# Fitting an antibody Fv to a lysine-rich face of UDP-glucose 6-dehydrogenase

The target is a segment of bacterial UDP-glucose 6-dehydrogenase, and the site is chemically awkward. Flexible lysines, acidic side chains and asparagines share the surface with a few hydrophobic strand residues, so a binder has to repay the cost of stripping water from many polar groups.

Target: MKVCVIGTGYVGLVSGVCFAEIGNTVFCVDKDKDKIKLLKAGKVPIFEEGLVELIKKDIKNGNLVFNSDTGNAIKKSEIIFIGEA

Starting Fv: VH: EVQLQESGPSLVKPSQTLSLTCSVTGDSITSKLWSWIRKFPGNKLEYMGYINLRGQTSYHPSLKSRISITRDTSKNQHYLQLSSVTTEDTATYYCANLDNGYWGEGTLVTVSA VL: DIVLTQSPATLSVTPGDSVSLSCRASQSVGRQLHWYQQKSHESPRLLIKYVSQLMSGIPSRFSGSGSGTDFTLSINSVETEDFGMYFCQQDLFESTTFGGGTKLEIK

Predicted starting complex, target first:
């Protein structure tokens, strides 16, 4: 299933990783292009035990995709999850 | 059981608009994302675009100036329009839901003077 | 643009042979790589999703492997019904793309 997670704060990142780990294709989107660039490189701005390793794994496997093009991610996705208001 | 069927003219003259209908049975067109794909002579597949659950569209950049995908939810149909066709648009046209592997039978459209 | 390059373009085999079909992506598509079969005068048939997940009703002689940029469809002991075209497809990026196809034909 294709899931779009809007927002890359704590809730968005953890939820996105969880959705990816259970078998979904997850588009985590944020308007902040600099933050997205860091996340694509595996540079996570929050501390959560094991999160960085899971993010890197799920990026490498294609199950987790970071992008600043929110509109396209929404169009492609069956489920939209709001990670931050 | 979801079924898709393409319909429309099999012959279109150059510079005209190609218009096709995809009729969907067994599901609502508002529940899934629906794509158009064409197969050229020589067995090459080209993705053209989609209309999603919410009525929003996305088009392949090479076709963006000529393509329109629309729907009529009351008839459970979606439509392809491709303007300014040339003989290079001769292909078998399919409607599909790629996520579940649902494909129509395809319809051959020949563009010829 | 993501280009999917399939090789060989044509593969001639005798029923009972085992074969492997290659699909290479111009950049990583992760696990978002799918395989289709298209026989003459038929619509494409989805065989495998997400590299290796066999669709319901597809014989177990079909299998998929790979990740990132390099993917393989394998057919163990080809049957006469298997001849036709095989396409890979990626749907990771904004526009989906199809590979150029491999024709599996009888020797």
């Amino acid at each position: 299933m294709k899931v779009c997670v809007i927002g890359t704060g704590y809730v968005g990142l953890v939820s996105g990783v969880c959705f990816a780990e259970i078998g979904n294709t997850v588009f985590c989107v944020d308007k902040d292009k600099d933050k997205i660039k860091l996340l694509k490189a595996g540079k996570v701005p929050i501390f959560e035990e094991g999160l960085v390793e899971l993010i890197k794994k799920d990026i490498k496997n294609g199950n987790l995709v970071f992008n600043s093009d929110t509109g396209n991610a929404i169009k492609k996705s069956e489920i939209i999850f709001i990670g931050e208001a | 059981e979801v079924q898709l069927q393409e319909s429309g003219p099999s012959l279109v003259k150059p510079s005209q608009t190609l218009s096709l209908t995809c009729s969907v049975t067994g599901d609502s067109i508002t529940s899934k994302l629906w794509s158009w794909i064409r197969k050229f002579p020589g067995n090459k597949l080209e993705y053209m675009g989609y209309i999603n659950l919410r009525g929003q569209t996305s088009y392949h950049p090479s076709l963006k100036s000529r393509i329109s995908i629309t729907r009529d939810t009351s008839k459970n149909q979606h439509y392809l329009q491709l303007s300014s066709v040339t003989t290079e648009d001769t292909a078998t046209y399919y409607c599909a839901n790629l996520d579940n592997g649902y494909w129509g039978e395809g319809t051959l459209v020949t563009v010829s003077a | 643009d993501i280009v999917l390059t399939q090789s060989p373009a044509t593969l001639s085999v005798t029923p009972g042979d085992s074969v492997s079909l290659s699909c290479r992506a111009s950049q990583s598509v992760g696990r978002q790589l799918h395989w289709y079969q298209q026989k003459s005068h038929e619509s494409p048939r989805l065989l495998i999703k997400y590299v290796s997940q066999l669709m319901s009703g597809i014989p177990s002689r079909f299998s998929g492997s790979g990740s990132g940029t390099d993917f393989t469809l394998s057919i163990n002991s080809v049957e006469t019904e298997d001849f036709g075209m095989y396409f890979c497809q990626q749907d990771l990026f904004e526009s989906t793309t199809f590979g150029g196809g491999t024709k599996l034909e009888i020797k």

All structures and binding effects here, however plausible, are computed rather than measured. Numbering runs sequentially along each chain, with no antibody scheme. Binder residues are labelled heavy or light, and all others belong to the target. The baseline is the best design so far.

## Round 1: heavy L33K and heavy N52H

Heavy Leu33 rests against target Lys76, and heavy Asn52 hydrogen-bonds to the Lys75 backbone. Heavy L33K with N52H renders the binder far less sticky in the prediction. No reliable complex emerges. A lysine beside Lys76 may be repelled, and histidine may not reproduce the asparagine's bond geometry.

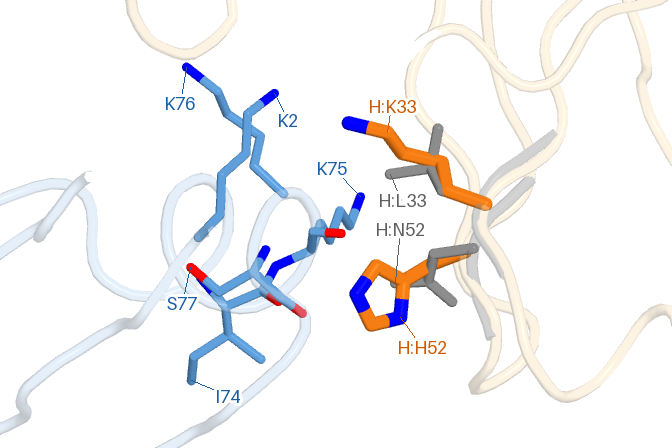
Heavy L33K and N52H overlaid on the baseline pose near Lys75 and Lys76, with old side chains gray, new ones orange and target residues blue. The close-ups each come from a single predicted structure, whose polar contacts are dashed; the text counts only contacts that most of the models share.

## Round 2: heavy L33Y and light Y50Q

Heavy Leu33 contacts Lys76, while light Tyr50 only grazes Met1 and Thr25. Flag on heavy L33Y with light Y50Q: a predicted no-op for affinity, so the baseline stays. Heavy Tyr33 hydrogen-bonds to Lys2, and light Gln50 to Thr25 and the Gly62 backbone. These bonds may merely offset desolvation and the lost packing at Lys76 and Asn72.

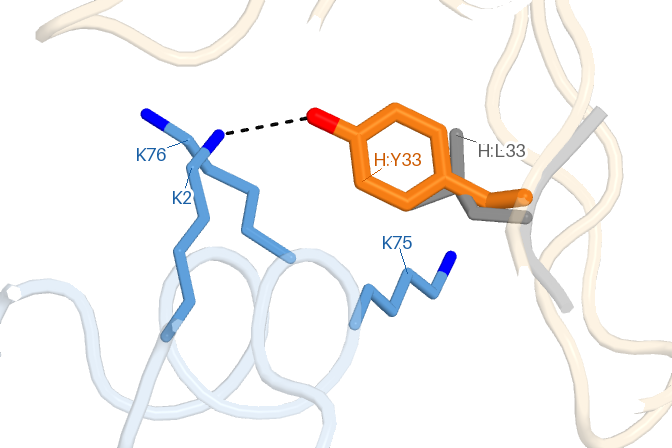
Heavy L33Y with target Lys2, Lys75 and Lys76.

## Round 3: heavy N52D and light D91N

Heavy Asn52 bonds to the Lys75 backbone, and light Asp91 forms a salt bridge with Lys2. Evaluated together, heavy N52D and light D91N badly hurt predicted binding. The model finds no trustworthy pose. Aspartate cannot donate a hydrogen bond as asparagine can, and the other edit removes a charge pair, so either could be responsible.

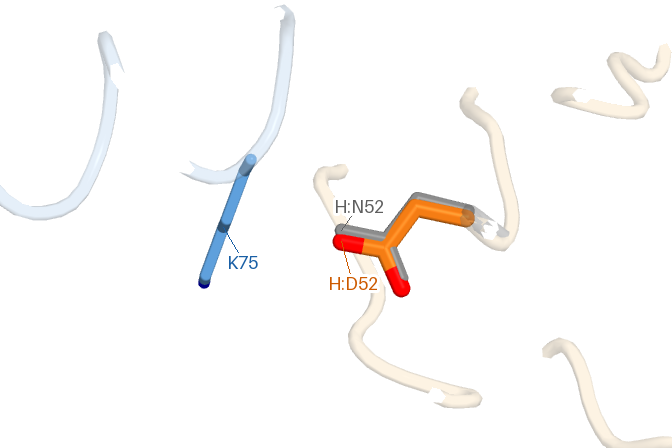
Heavy N52D overlaid on the baseline pose beside target Lys75.

## Round 4: light R31K and light Q32R

Light Arg31 lies against Asn61, and light Gln32 packs and hydrogen-bonds with Thr25. Light R31K with Q32R makes the modelled binder stickier, and this becomes the baseline.

Light Lys31 adds a backbone-to-backbone bond with Asn61, while light Arg32 keeps the Thr25 contacts and reaches Gly62. Light Phe93 now settles onto Phe27, Val65 and Asn67. Light Glu94 leaves Asn72 and the like-charged Asp69, and light Asp91 loses its salt bridge. Better hydrophobic burial and less repulsion plausibly outweigh those losses, though neither edit can claim the gain alone.

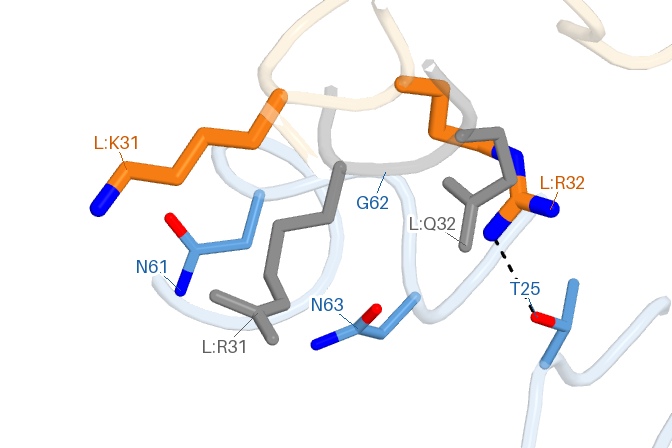
Light R31K and Q32R with target Thr25, Asn61, Gly62 and Asn63.

## Round 5: heavy L33Q and light K31F

Heavy Leu33 sits on Lys76, and light Lys31 holds Asn61 through packing and a backbone bond. Flag on heavy L33Q with light K31F: a large predicted affinity loss. The placement becomes unreliable. Glutamine may cover the lysine's aliphatic stem poorly, or phenylalanine may not suit the polar surroundings of Asn61.

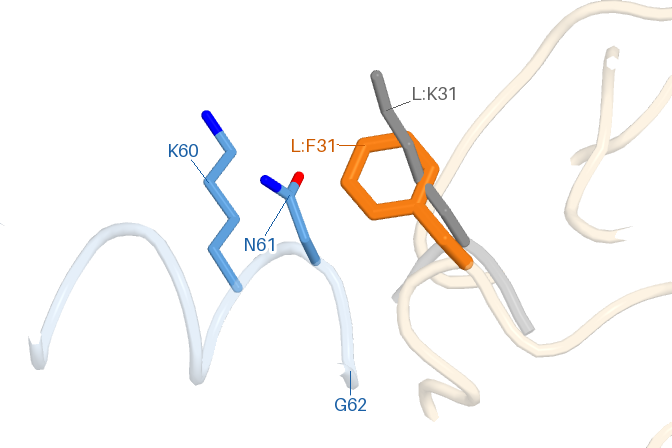
Light K31F overlaid on the baseline pose near target Lys60, Asn61 and Gly62.

## Round 6: heavy L53I and heavy Q56K

Heavy Leu53 leans on Glu78, and heavy Gln56 on Lys75. When binding is computed, heavy L53I with Q56K hurts it severely. There is no dependable pose to inspect. Putting a positive charge against Lys75 looks more disruptive than swapping leucine for its isomer, but this round cannot separate them.

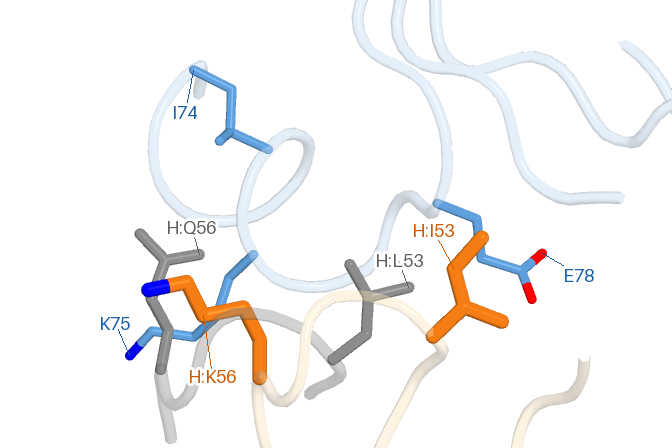
Heavy L53I and Q56K with target Ile74, Lys75 and Glu78.

## Round 7: heavy Y50D and light R32G

Heavy Tyr50 packs against Lys75 and bonds to the Lys76 backbone, while light Arg32 engages Thr25 and Gly62. Heavy Y50D with light R32G is predicted to leave the binder much less sticky. Neither replacement keeps a stable contact, light Lys31 loses its backbone bond, and light Phe93 leaves Phe27 and Val65. Shortening both side chains probably removes support that an acid near the lysines cannot replace.

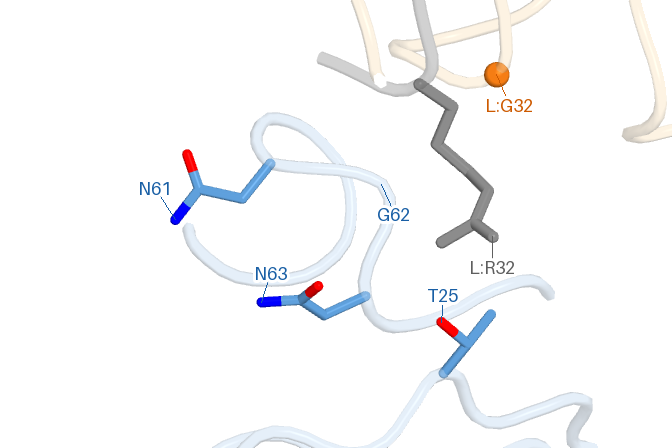
Light R32G with target Thr25, Asn61, Gly62 and Asn63.

## Round 8: heavy L53Y and light F93D

Heavy Leu53 touches Glu78. Light Phe93 spans Phe27, Val65, Asn67, Asp69, Asn72, Ala73 and Lys76, and its backbone bonds to Lys76. Flag on heavy L53Y with light F93D: a predicted affinity loss. Heavy Tyr53 packs against Ser77 and Glu78, but light Asp93 only brushes Lys76, and the light chain's hold on Asn61 and Thr25 loosens. A small acid is probably a poor cover for a partly hydrophobic patch.

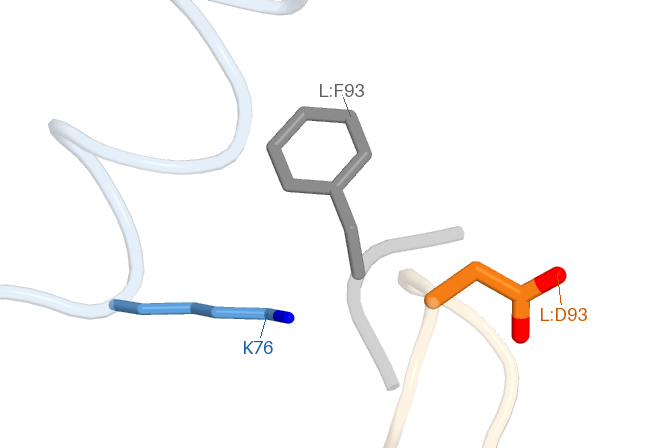
Light F93D beside target Lys76, with the baseline binder overlaid on the new pose.

## Round 9: light K31Q and light F93K

Light Lys31 holds Asn61, and light Phe93 covers the patch around Phe27 and Val65. In the calculation, light K31Q with F93K hurts binding greatly. Light Gln31 preserves both Asn61 interactions, whereas light Lys93 finds no lasting partner. That points to the missing ring as the likelier cause, perhaps aggravated by a positive charge near Lys76.

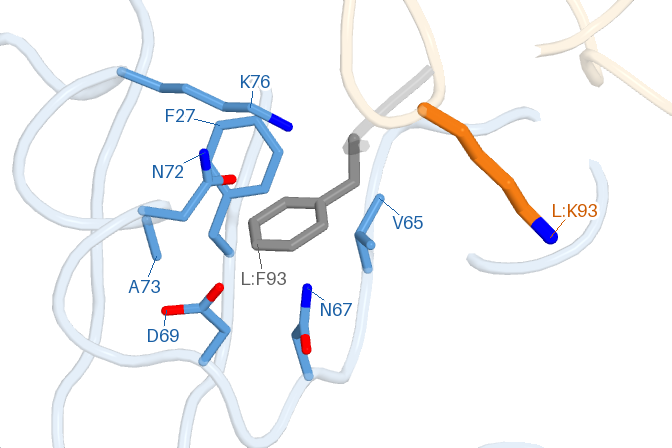
Light F93K with target Phe27, Val65, Asn67 and Lys76.

## Round 10: heavy L53F and heavy R54L

Heavy Leu53 meets Glu78, and heavy Arg54 hydrogen-bonds to the backbone of Ile74 and Ser77. Heavy L53F with R54L renders the modelled binder far less sticky. No credible complex results. Arginine suits the backbone carbonyls exposed at a helix end, and leucine's side chain offers them nothing, although the added ring could also contribute.

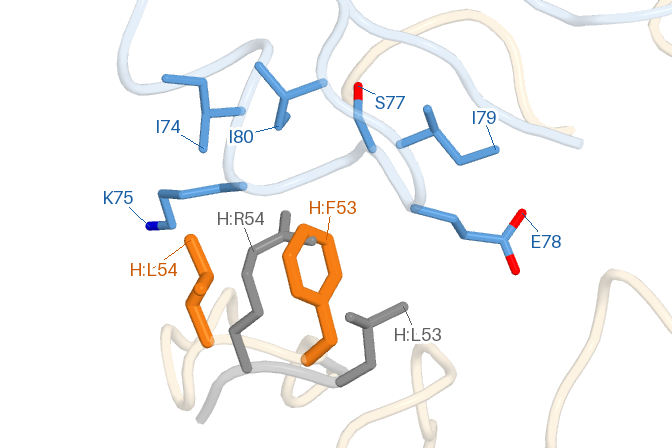
Heavy L53F and R54L with target Ile74, Ser77 and Glu78.

## Round 11: heavy R54S and light F93M

Heavy Arg54 bonds to Ile74 and Ser77, while light Phe93 lies across the Phe27 patch. Flag on heavy R54S with light F93M: a steep drop in expected affinity. The pose is too uncertain to read. Serine probably lacks the reach of arginine, and methionine, though hydrophobic, lacks a flat ring.

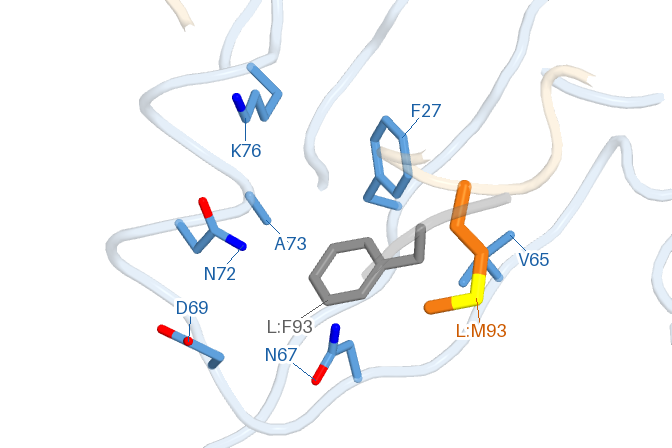
Light F93M with target Phe27, Val65, Asn67 and Lys76.

## Round 12: light G30R and light F93E

Light Gly30 skims Lys60 and Asn61, and light Phe93 fills its broad patch. On evaluation, light G30R with F93E hurts predicted binding. Light Arg30 packs against Lys60 and bonds to the Lys40 backbone, light Glu93 forms a salt bridge with Lys40, and light Arg32 gains a bond to the Gly62 backbone. These polar gains apparently cannot replace the ring's packing and the lost Asn61 backbone bond.

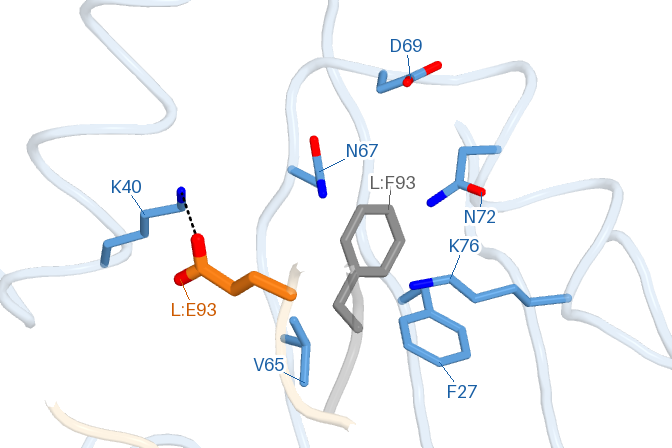
Light F93E with target Phe27, Lys40, Val65 and Lys76.

## Round 13: heavy L53I and light E94P

Heavy Leu53 rests on Glu78, and light Glu94 hydrogen-bonds to Asn67. Heavy L53I with light E94P yields a binder predicted to be stickier, and both edits enter the baseline.

Heavy Ile53 still packs against Glu78, and light Pro94 only grazes Asn67 and Asn72. Light Phe93 gives up its Asp69 contact and its backbone bond to Lys76. The contacts do not explain the gain, but proline may stiffen the loop while removing an acid from the neighbourhood of Asp69. The tolerance of isoleucine here also casts suspicion on heavy Q56K in round 6.

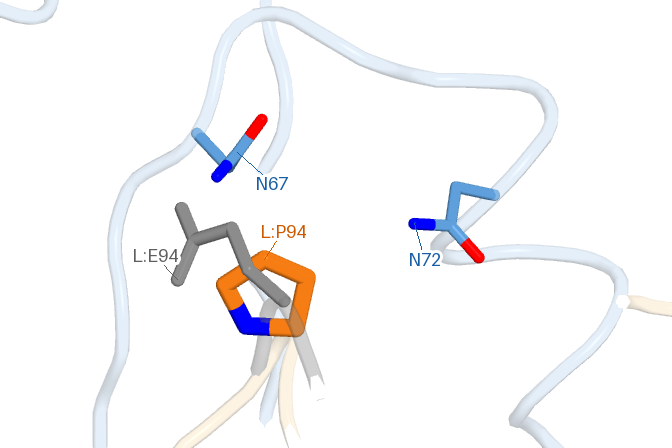
Light E94P with target Asn67 and Asn72.

## Round 14: light G30H and light R32F

Light Gly30 makes faint contact with Lys60 and Asn61, while light Arg32 engages Thr25 and Gly62. Flag on light G30H with R32F: a major computed affinity loss. The model cannot place the binder convincingly. Phenylalanine cannot supply the side-chain bond to Thr25, and histidine may restrict a loop conformation that glycine allows.

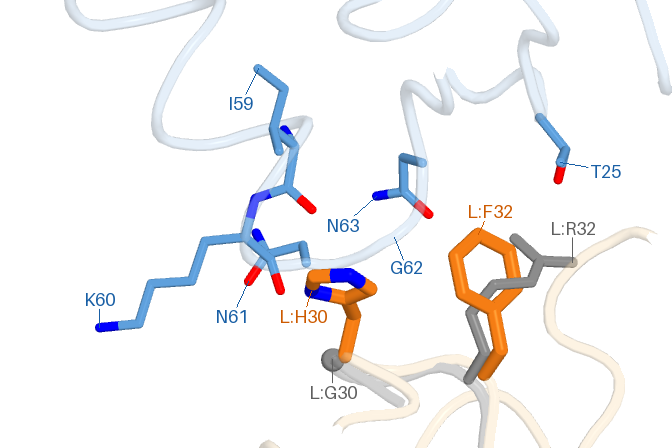
Light G30H and R32F overlaid on the baseline pose near target Thr25, Lys60, Asn61 and Gly62.

## Round 15: heavy L33K and heavy T57Q

Heavy Leu33 packs against Lys76, and heavy Thr57 bonds through its backbone to Lys75. Modelled binding suffers badly with heavy L33K and T57Q. No reliable pose emerges. Glutamine could in principle keep a backbone bond, so repulsion from heavy Lys33 is the simpler suspect, consistent with round 1 though never tested alone.

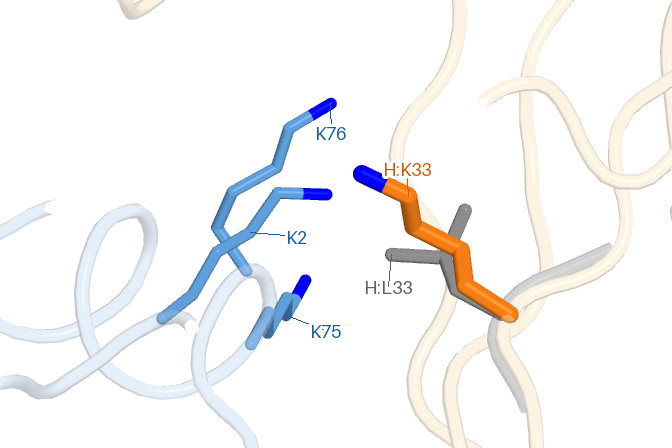
Heavy L33K overlaid on the baseline pose near target Lys2, Lys75 and Lys76.

## Round 16: light Y50I and light L92I

Light Tyr50 just reaches Thr25, and light Leu92 brushes Gly62 and Val65. Light Y50I with L92I makes the binder much less sticky in the model. Neither isoleucine holds a consistent contact. Such small contact losses hardly explain the drop, so β-branching may be disturbing the loops themselves.

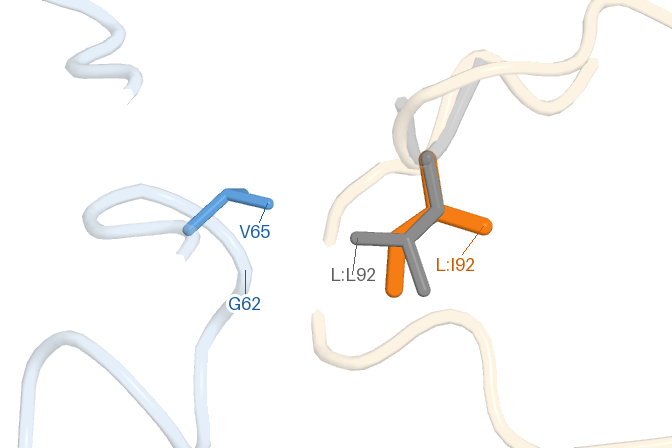
Light L92I with target Gly62 and Val65.

## Round 17: light K31V and light R32K

Light Lys31 holds Asn61, and light Arg32 bonds to Thr25 and packs against Gly62. Flag on light K31V with R32K: a large predicted fall in affinity. Light Val31 only skims Lys60 and Gly62, while light Lys32 bonds to the Gly62 backbone instead of Thr25. Both original bonds are gone, suggesting that positive charge at light 32 is not enough to seat this loop.

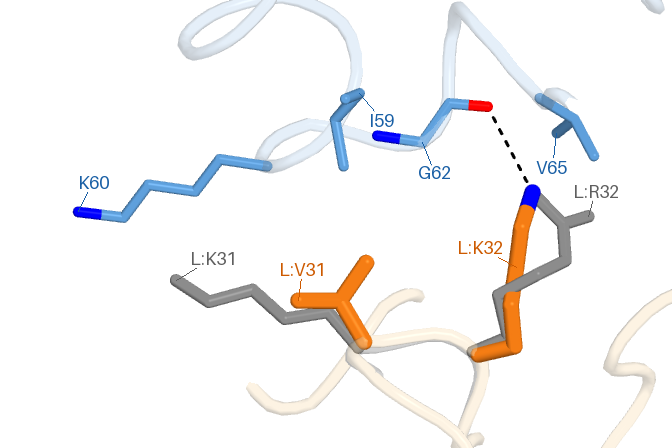
Light K31V and R32K near target Lys60, Gly62 and Val65, with the baseline binder overlaid on the new pose.

## Round 18: heavy D99L and light T96Y

Heavy Asp99 forms a salt bridge with Lys2 but sits near the like-charged Glu78, and light Thr96 grazes Lys76. Evaluated as a pair, heavy D99L and light T96Y sharply reduce predicted binding. The binder adopts a different pose, with neither new residue in sustained contact. The salt bridge may help orient it, or tyrosine may crowd the interface.

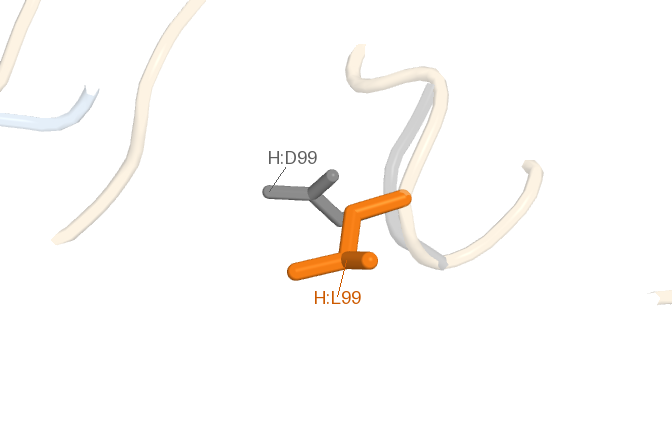
Heavy D99L, with the baseline binder overlaid on the new pose and no target residue close enough to draw.

## What this target wants

The best design is the one from round 13, carrying heavy L53I and light R31K, Q32R and E94P. Its predicted binding is far better than the start's, with moderate confidence in the modelled interface.

Final Fv: VH: EVQLQESGPSLVKPSQTLSLTCSVTGDSITSKLWSWIRKFPGNKLEYMGYINIRGQTSYHPSLKSRISITRDTSKNQHYLQLSSVTTEDTATYYCANLDNGYWGEGTLVTVSA VL: DIVLTQSPATLSVTPGDSVSLSCRASQSVGKRLHWYQQKSHESPRLLIKYVSQLMSGIPSRFSGSGSGTDFTLSINSVETEDFGMYFCQQDLFPSTTFGGGTKLEIK

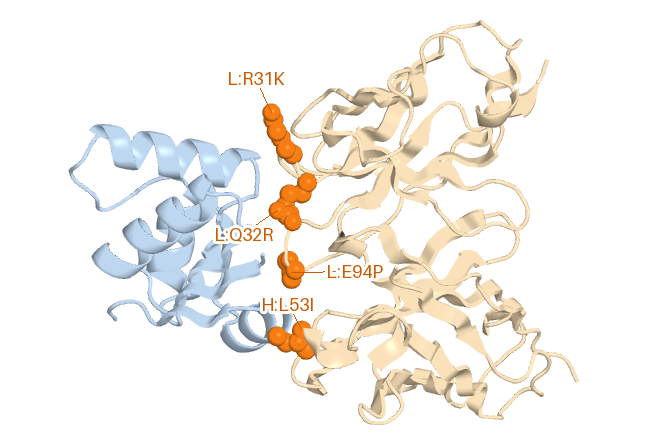
The final complex, with the target pale blue, the binder pale orange and side chains that differ from the start as orange spheres.

At the helix end around Lys75 and Lys76, the predictions favor uncharged packing from heavy Leu33, Tyr50 and Gln56. They also favor hydrogen bonds to the target backbone from heavy Asn52, Tyr50 and Arg54. The backbone of heavy Thr57 holds Lys75, heavy Ile53 packs against Glu78, and heavy Asp99 supplies an acid for Lys2.

On the light chain, they favor an aromatic ring at Phe93 over Phe27 and Val65, with Pro94 beside it. Light Arg32 provides a long hydrogen-bond donor for Thr25, and light Lys31 a backbone bond to Asn61.

The predictions argue against placing lysines at heavy 33 or 56, shortening heavy Tyr50, heavy Arg54 or light Arg32, and trading the light Phe93 ring for a charge. Because every edit comes paired with another, each of these preferences is an inference.